Designing a nanobody against a bacterial molybdopterin synthase sulfur carrier subunit

The site on this bacterial molybdopterin synthase sulfur carrier subunit posed a familiar chemical problem: its strands and loops mixed acidic, basic and nonpolar groups. Covering such a surface strips water from polar atoms, and a binder has to repay that cost. All structures and outcomes here came from a structure prediction model, so real binding may differ.

Target sequence: MPVVYIPALMRDLTGGAERVEVEGATLRQVVNNLDARFPGAKARLCQEDRIRPGVAVAVDGEITRMGMLQAVRPDSEVHFVPAVSGGC

Starting nanobody: EVQLVESGGGVVQPGGSLRLSCAASGFIFSLAAMYWYRQAAGIERELIARIASYGSTTYVDSVKGRFTISRDNSENTMYLQMNSLRAEDTGLYYCAKKPEGDYSPRRSYIWGQGTLVTVSS

The predicted pose of the binder on its target:
Amino acid sequence: MPVVYIPALMRDLTGGAERVEVEGATLRQVVNNLDARFPGAKARLCQEDRIRPGVAVAVDGEITRMGMLQAVRPDSEVHFVPAVSGGC
Amino acid sequence: EVQLVESGGGVVQPGGSLRLSCAASGFIFSLAAMYWYRQAAGIERELIARIASYGSTTYVDSVKGRFTISRDNSENTMYLQMNSLRAEDTGLYYCAKKPEGDYSPRRSYIWGQGTLVTVSS
């Protein structure tokens, strides 16, 4: 199962866990399954079924450009990090 | 593009030590697991050590207690300290990063070019 690294801004939803294993072959599946397990997680990470503008996703150390379609391997590390583009 | 460059290989006597380095670029090194593989003549590459992004390590039994994988995220560099070297450790040593996604049309040149380690008397 992919390992999702939980950012501090949503660790209240996971009870303080820093890493969780979540099924999924795409980023959408991972996010949806994360939200099913920890209600509210998708709202923290996404807006209108897209990753929020202030959030970037790294899969195995590479910032995804595929958005929710990004393929995820069973041994992938998924990190949610602040986007460096500076937001509002 | 992802680039990995190994260095530190050479010729040593049995019982000797070498320290391999892997310089990484083209990705966020601190957020990726990294791997050392080796390949002896006539054999497929074998995984020998893995280090997770936060530093957890795993070794195959044949190198446990002799090899130490480490990383320096500030230098984008992974290391393999090899002690108590044996003739069976002879081969090309590769650092590796797994590619993102299964449907990438290139599986990989997420390997370095390899660094040769020869253990001989």

Residues are numbered sequentially along each chain, without an antibody numbering scheme. Each mutant was made from the baseline, meaning the best design up to that point.

1. Changing isoleucine 28 to leucine in CDR1 left predicted binding unchanged. Both residues rested against the target's Gly61 and Ile63 and made a backbone-to-backbone hydrogen bond with Gly61, so either aliphatic shape seemed to fit. The binder's Tyr35 and Arg50 gained hydrogen bonds to target Asp75 without evident benefit, and the starting design remained the baseline.

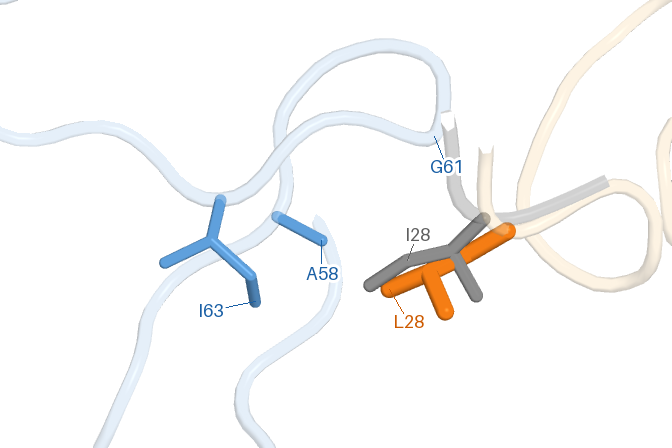
Isoleucine 28 to leucine, with the old side chain in gray, the new one in orange, and target Ala58, Gly61 and Ile63 in blue. The close-ups each come from a single predicted structure, whose polar contacts are dashed; the text counts only contacts that most of the models share.

2. The mutant combining alanine 52 to tyrosine in CDR2 with glutamate 100 to aspartate in CDR3 ranked lower and was dropped. Ala52 had only grazed target Glu77, while Glu100 had contacted target Val59, Glu62 and Gln70. The model could not place the mutant reliably. Tyrosine added bulk and aspartate kept a negative charge on a shorter arm, but their effects could not be separated.

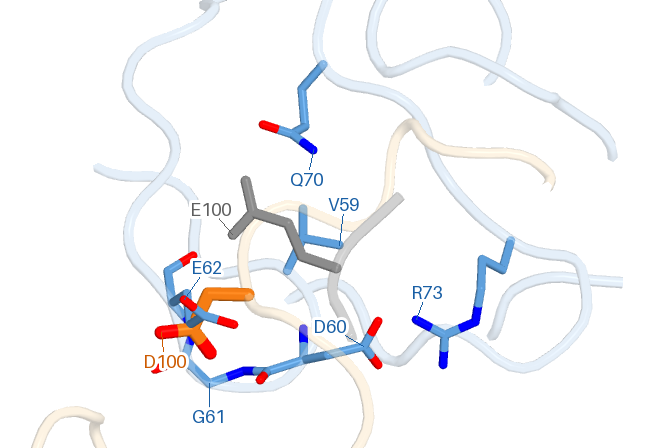
Glutamate 100 to aspartate, with the mutant laid onto the earlier design's pose beside target Val59, Asp60, Gly61, Glu62, Gln70 and Arg73.

3. With glutamate 100 to asparagine, predicted binding was greatly improved. Glu100 had hydrogen-bonded to target Gln70, but it had also held its negative charge near that of target Glu62. Asn100 stayed against Val59 and Glu62 and used its backbone to hydrogen-bond with Glu62 and Gln70. The neutral amide probably relieved the repulsion while remaining polar enough for the site. This mutant became the baseline.

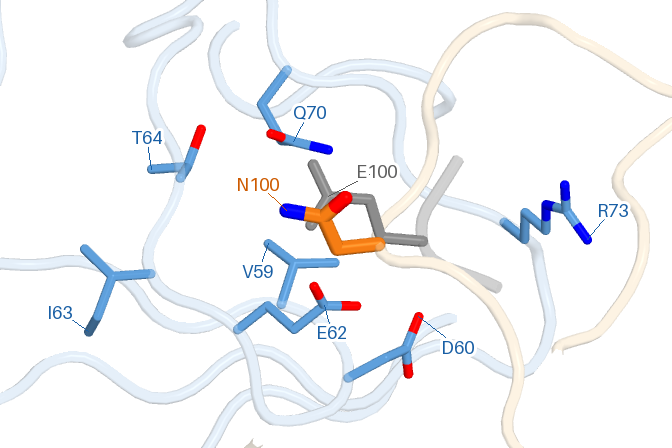
Glutamate 100 to asparagine among target Val59, Asp60, Glu62, Ile63, Thr64, Gln70 and Arg73.

4. Isoleucine 28 to proline made the nanobody far less likely to bind, by the model. No dependable pose emerged. Proline has no backbone NH and restricts the shape of a loop, so it plausibly disrupted the main-chain pairing with target Gly61 that both isoleucine and leucine had allowed. Ile28 stayed.

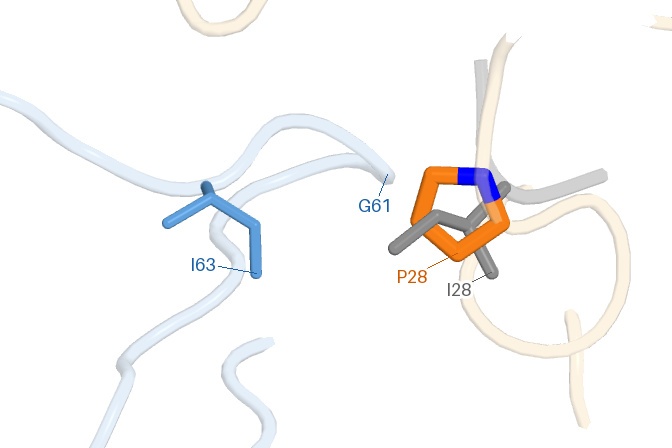
Isoleucine 28 to proline next to target Gly61 and Ile63.

5. Proline 99 to serine in CDR3 gave a mutant expected to be a stronger binder. Both residues only brushed target Asp60, Glu62 and Arg73, so their own contacts did not explain the gain. Elsewhere, the binder's Phe27 came to rest on target Gly61. Releasing the proline constraint may have let the loops settle differently. Ser99 joined Asn100 in the baseline.

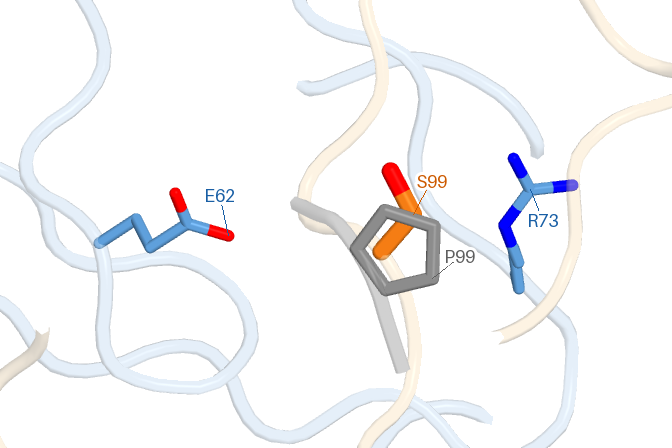
Proline 99 to serine near target Glu62 and Arg73.

6. Tyrosine 54 to phenylalanine in CDR2 ranked level with the baseline. Either ring lay against target Tyr5 and Arg19, suggesting that the aromatic face made the contact and the hydroxyl was dispensable. The binder's Ser53 added a hydrogen bond to target His79, but with no overall advantage, Tyr54 was retained.

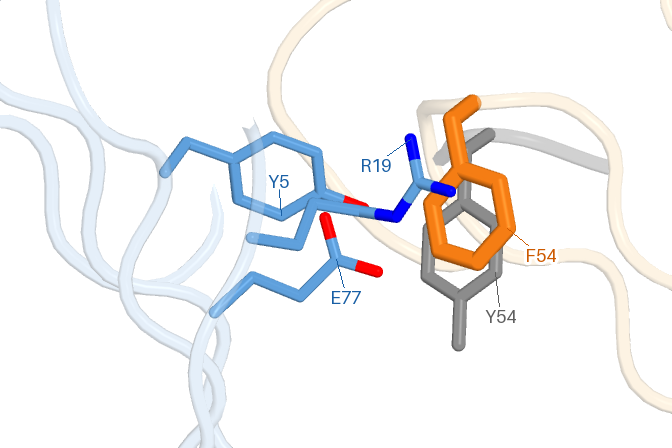
Tyrosine 54 to phenylalanine with target Tyr5, Arg19 and Glu77.

7. After the change of leucine 31 to aspartate in CDR1, predicted binding was sharply reduced. Leu31 had leaned on target His79 while its backbone hydrogen-bonded to Gly61 and His79. The mutant had no trustworthy pose to inspect. A likely reason was that a short, charged side chain offered less nonpolar contact and cost more to remove from water. The baseline kept leucine.

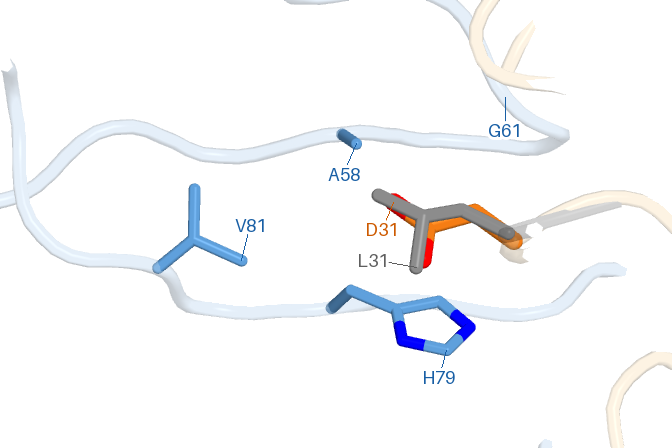
Leucine 31 to aspartate, with the mutant laid onto the earlier design's pose beside target Ala58, Gly61, His79 and Val81.

8. Lysine 98 to glutamine plus asparagine 100 to glutamate, both in CDR3, produced what was expected to be a weaker binder. Gln98 touched target Arg73 but offered Asp75 a hydrogen bond in place of lysine's salt bridge. Glu100 lacked asparagine's contacts with target Val59 and Gln70, and the binder's Phe27 left target Gly61. The returning acid was a suspect, given mutant 3, though glutamine's share was unknown. Neither replacement was kept.

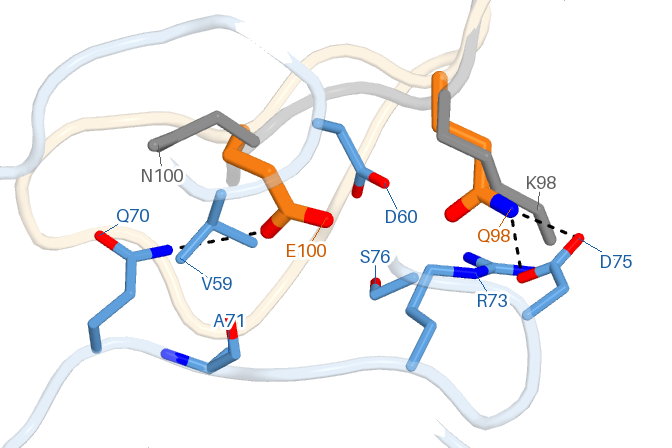
Asparagine 100 to glutamate and lysine 98 to glutamine with target Val59, Asp60, Gln70, Ala71, Arg73, Asp75 and Ser76.

9. Pairing alanine 33 to isoleucine in CDR1 with glycine 101 to serine in CDR3 gave a mutant that ranked far lower. Ile33 made fuller contact with target Glu77, while Ser101 lacked glycine's faint touch on Arg73. The binder's Phe27 lost target Gly61, and its Ala32 and Lys98 lost target Asp60. A branched hydrocarbon beside an acid, the loss of glycine's flexibility, or both could have been responsible. The pair was discarded.

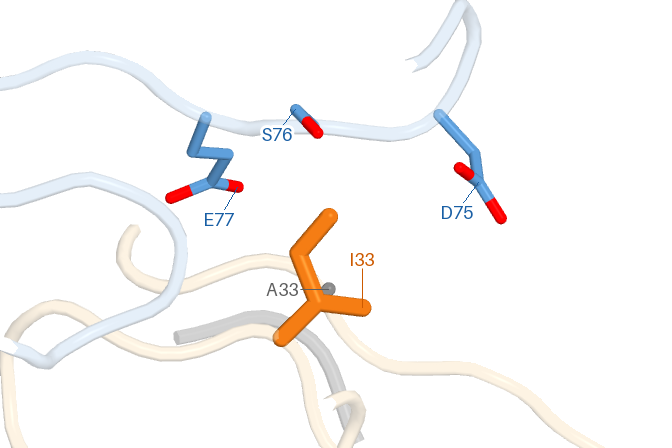
Alanine 33 to isoleucine beside target Asp75, Ser76 and Glu77.

10. Alanine 33 to serine together with lysine 98 to leucine improved predicted binding. Where alanine had scarcely reached target Glu77, Ser33 hydrogen-bonded to it through both hydroxyl and backbone. Leu98 gave up the salt bridge to target Asp75 but lay against Asp60, Arg73 and Asp75, whose carbon atoms can support nonpolar packing despite the charges. Either replacement might have supplied the gain, and both entered the baseline.

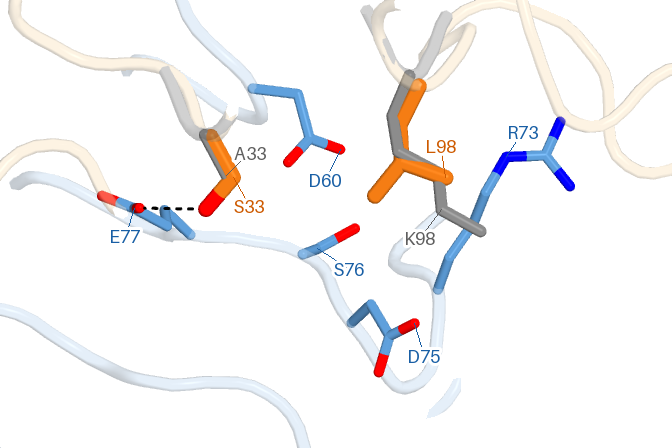
Lysine 98 to leucine and alanine 33 to serine with target Asp60, Arg73, Asp75, Ser76 and Glu77.

11. The mutant carrying lysine 97 to histidine in CDR3 was less likely to bind, by the model. Lys97 had formed a salt bridge with target Glu62 and a hydrogen bond to the backbone of Asp60. Histidine, shorter and mostly neutral, still touched and hydrogen-bonded to Glu62 but made neither of those links. The binder also lost Phe27's contact with target Gly61 and Ser33's backbone bond to target Glu77. Reach and charge both seemed useful, and lysine stayed.

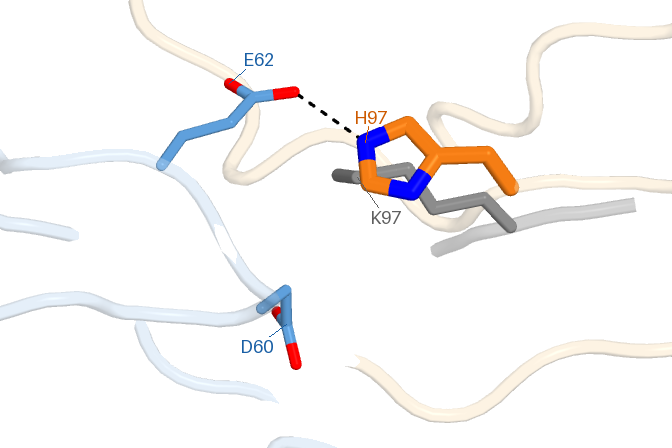
Lysine 97 to histidine near target Asp60 and Glu62.

12. Alanine 32 to leucine in CDR1 was expected to give a much weaker binder. Alanine had sat against target Asp60, and leucine extended that contact to Gly61. However, the binder's Phe27, Lys97 and Leu98 lost their packing against target Gly61, Glu62 and Arg73, respectively. The extra bulk probably wedged the neighboring surfaces apart, and it was not carried forward.

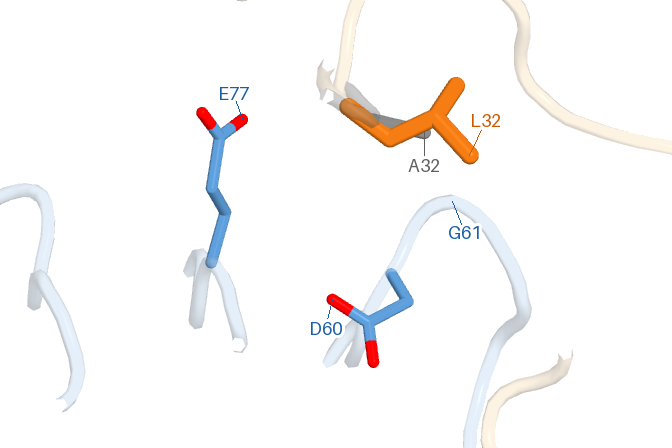
Alanine 32 to leucine beside target Asp60, Gly61 and Glu77.

13. With isoleucine 28 to tyrosine and serine 33 to asparagine, predicted binding was reduced. Tyr28 preserved the contacts with target Gly61 and Ile63. Asn33 still touched target Glu77 but traded serine's hydrogen bonds there for bonding to the Asp75 backbone. The binder's Arg50 lost its own bond to that backbone, and Leu98 came away from target Arg73. This hinted at position 33 without clearing the tyrosine, and the baseline stood.

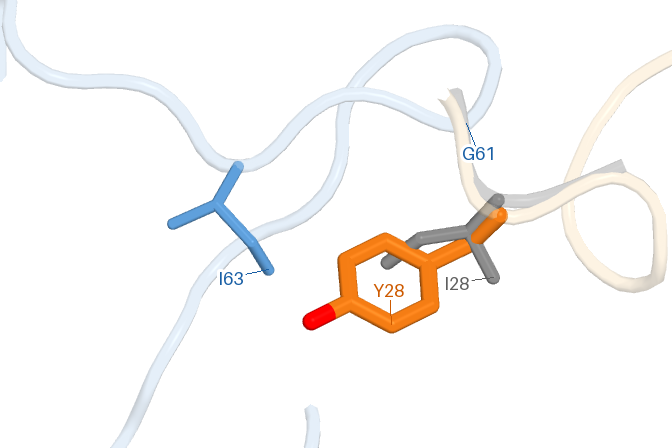
Isoleucine 28 to tyrosine with target Gly61 and Ile63.

14. Serine 33 to arginine ranked about the same as the baseline. Arg33 formed salt bridges with target Asp75 and Glu77 and hydrogen-bonded to the Asp75 backbone, while the binder's Arg50 switched from that backbone to an Asp75 salt bridge. Against this, Leu31 lost its backbone pairing with target Gly61, and Asn100 its packing against target Val59. Gains and losses may have canceled. Position 33 evidently had room for a long, flexible side chain, but serine was kept.

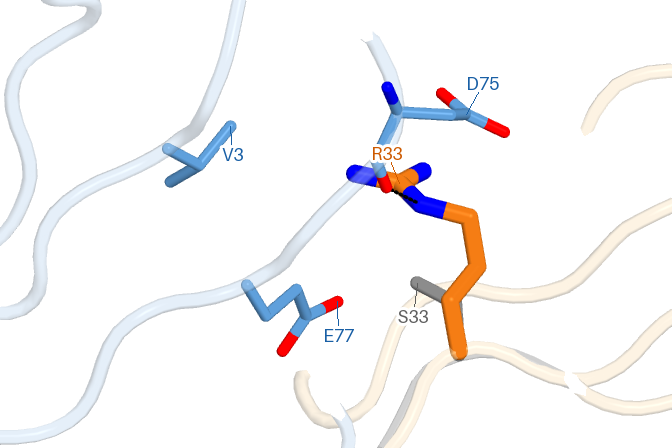
Serine 33 to arginine near target Val3, Asp75 and Glu77.

15. Changing serine 104 to proline in CDR3 made no appreciable difference to predicted binding. Serine had only skimmed target Arg73, and proline found no consistent partner. Unlike position 28, this one had no backbone bond to the target at stake, which may explain the tolerance. The baseline did not change.

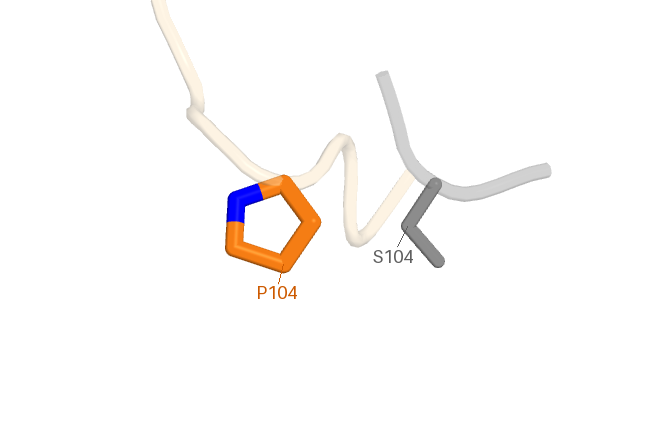
Serine 104 to proline, with the old binder laid onto the new pose and no target residue close enough to draw.

16. Tyrosine 54 to tryptophan left the nanobody about as likely to bind, by the model. The larger ring kept target Tyr5 and Arg19 and also reached Val3 and Glu77, and the backbone of the binder's Arg106 hydrogen-bonded to target Arg73. A smaller aromatic ring apparently supplied the useful contact already, so Tyr54 remained.

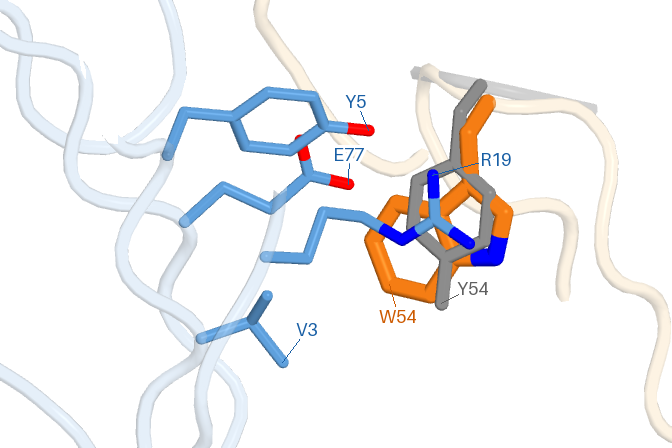
Tyrosine 54 to tryptophan among target Val3, Tyr5, Arg19 and Glu77.

17. Arginine 50 to leucine in CDR2, combined with tyrosine 109 to phenylalanine in CDR3, ranked much lower and was rejected. Arg50 had hydrogen-bonded to the backbone of target Asp75, a residue Tyr109 hardly touched. The model found no convincing arrangement for the mutant. Losing a positive hydrogen-bond donor near the target's acids was the more plausible cause, but neither replacement was tested alone.

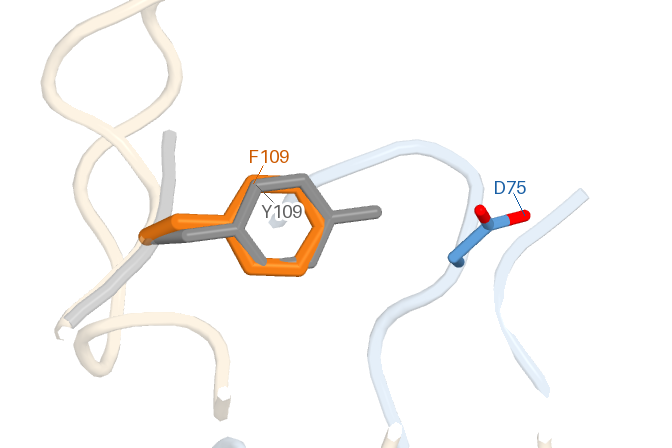
Tyrosine 109 to phenylalanine, with the mutant laid onto the earlier design's pose beside target Asp75.

18. With serine 104 to threonine, predicted binding was essentially unchanged. Both residues made only glancing contact with target Arg73, consistent with a peripheral position. The binder's Ser33 lost its backbone bond to target Glu77 at no apparent cost, and the replacement was not adopted.

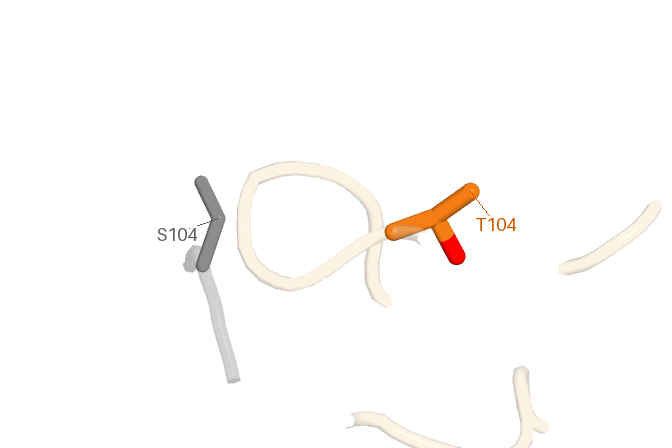
Serine 104 to threonine, with the old binder laid onto the new pose and no target residue near enough to show.

The best design overall was mutant 10, which ranked far higher than the start and had a confidently predicted interface. It carried alanine 33 to serine, lysine 98 to leucine, proline 99 to serine and glutamate 100 to asparagine.

Final nanobody: EVQLVESGGGVVQPGGSLRLSCAASGFIFSLASMYWYRQAAGIERELIARIASYGSTTYVDSVKGRFTISRDNSENTMYLQMNSLRAEDTGLYYCAKLSNGDYSPRRSYIWGQGTLVTVSS

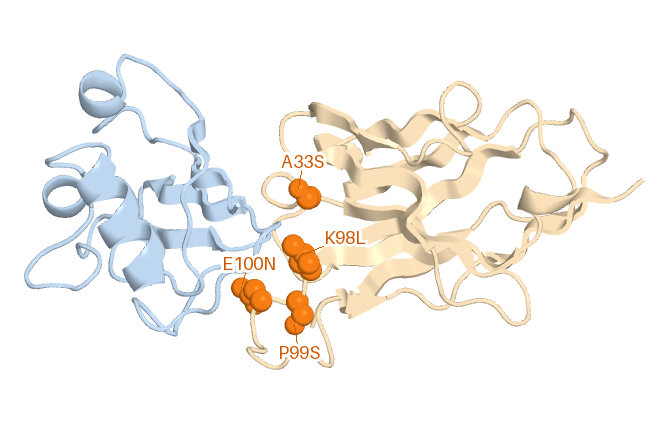
The whole final complex, with the target in pale blue, the binder in pale orange and the side chains that differ from the start as orange spheres.

As for what this target wanted, the predictions favored a CDR1 that paired its backbone with target Gly61. That meant a side chain such as isoleucine or leucine at 28 against target Ile63, a nonpolar leucine at 31 against His79, and a small alanine at 32 against Asp60. At 33, serine and arginine served about equally well as partners for target Glu77.

In CDR2, the favored designs kept Arg50 near target Asp75 and an aromatic ring at 54 against target Tyr5 and Arg19. The binder's Ser53 hydrogen-bonded to target Tyr5 and Glu77, though it was never varied. In CDR3, the predictions favored a long, positive lysine at 97 and a neutral asparagine at 100 around target Glu62, along with serine over proline at 99. Leucine fitted at 98, but its benefit was seen only together with Ser33. Farther along, the loop's backbone hydrogen-bonded to target Arg73, Tyr103 rested on target Thr26 and Ala71, and position 104 tolerated both replacements tried.

The clearest things to avoid, by the model, were proline at 28, aspartate at 31, bulk at 32, histidine at 97 and an acid at 100. Isoleucine or asparagine at 33 and removal of Arg50 were also suspect, although that evidence came only from double mutants. Added contacts tended not to raise the ranking when they came at the expense of those the neighboring residues already made.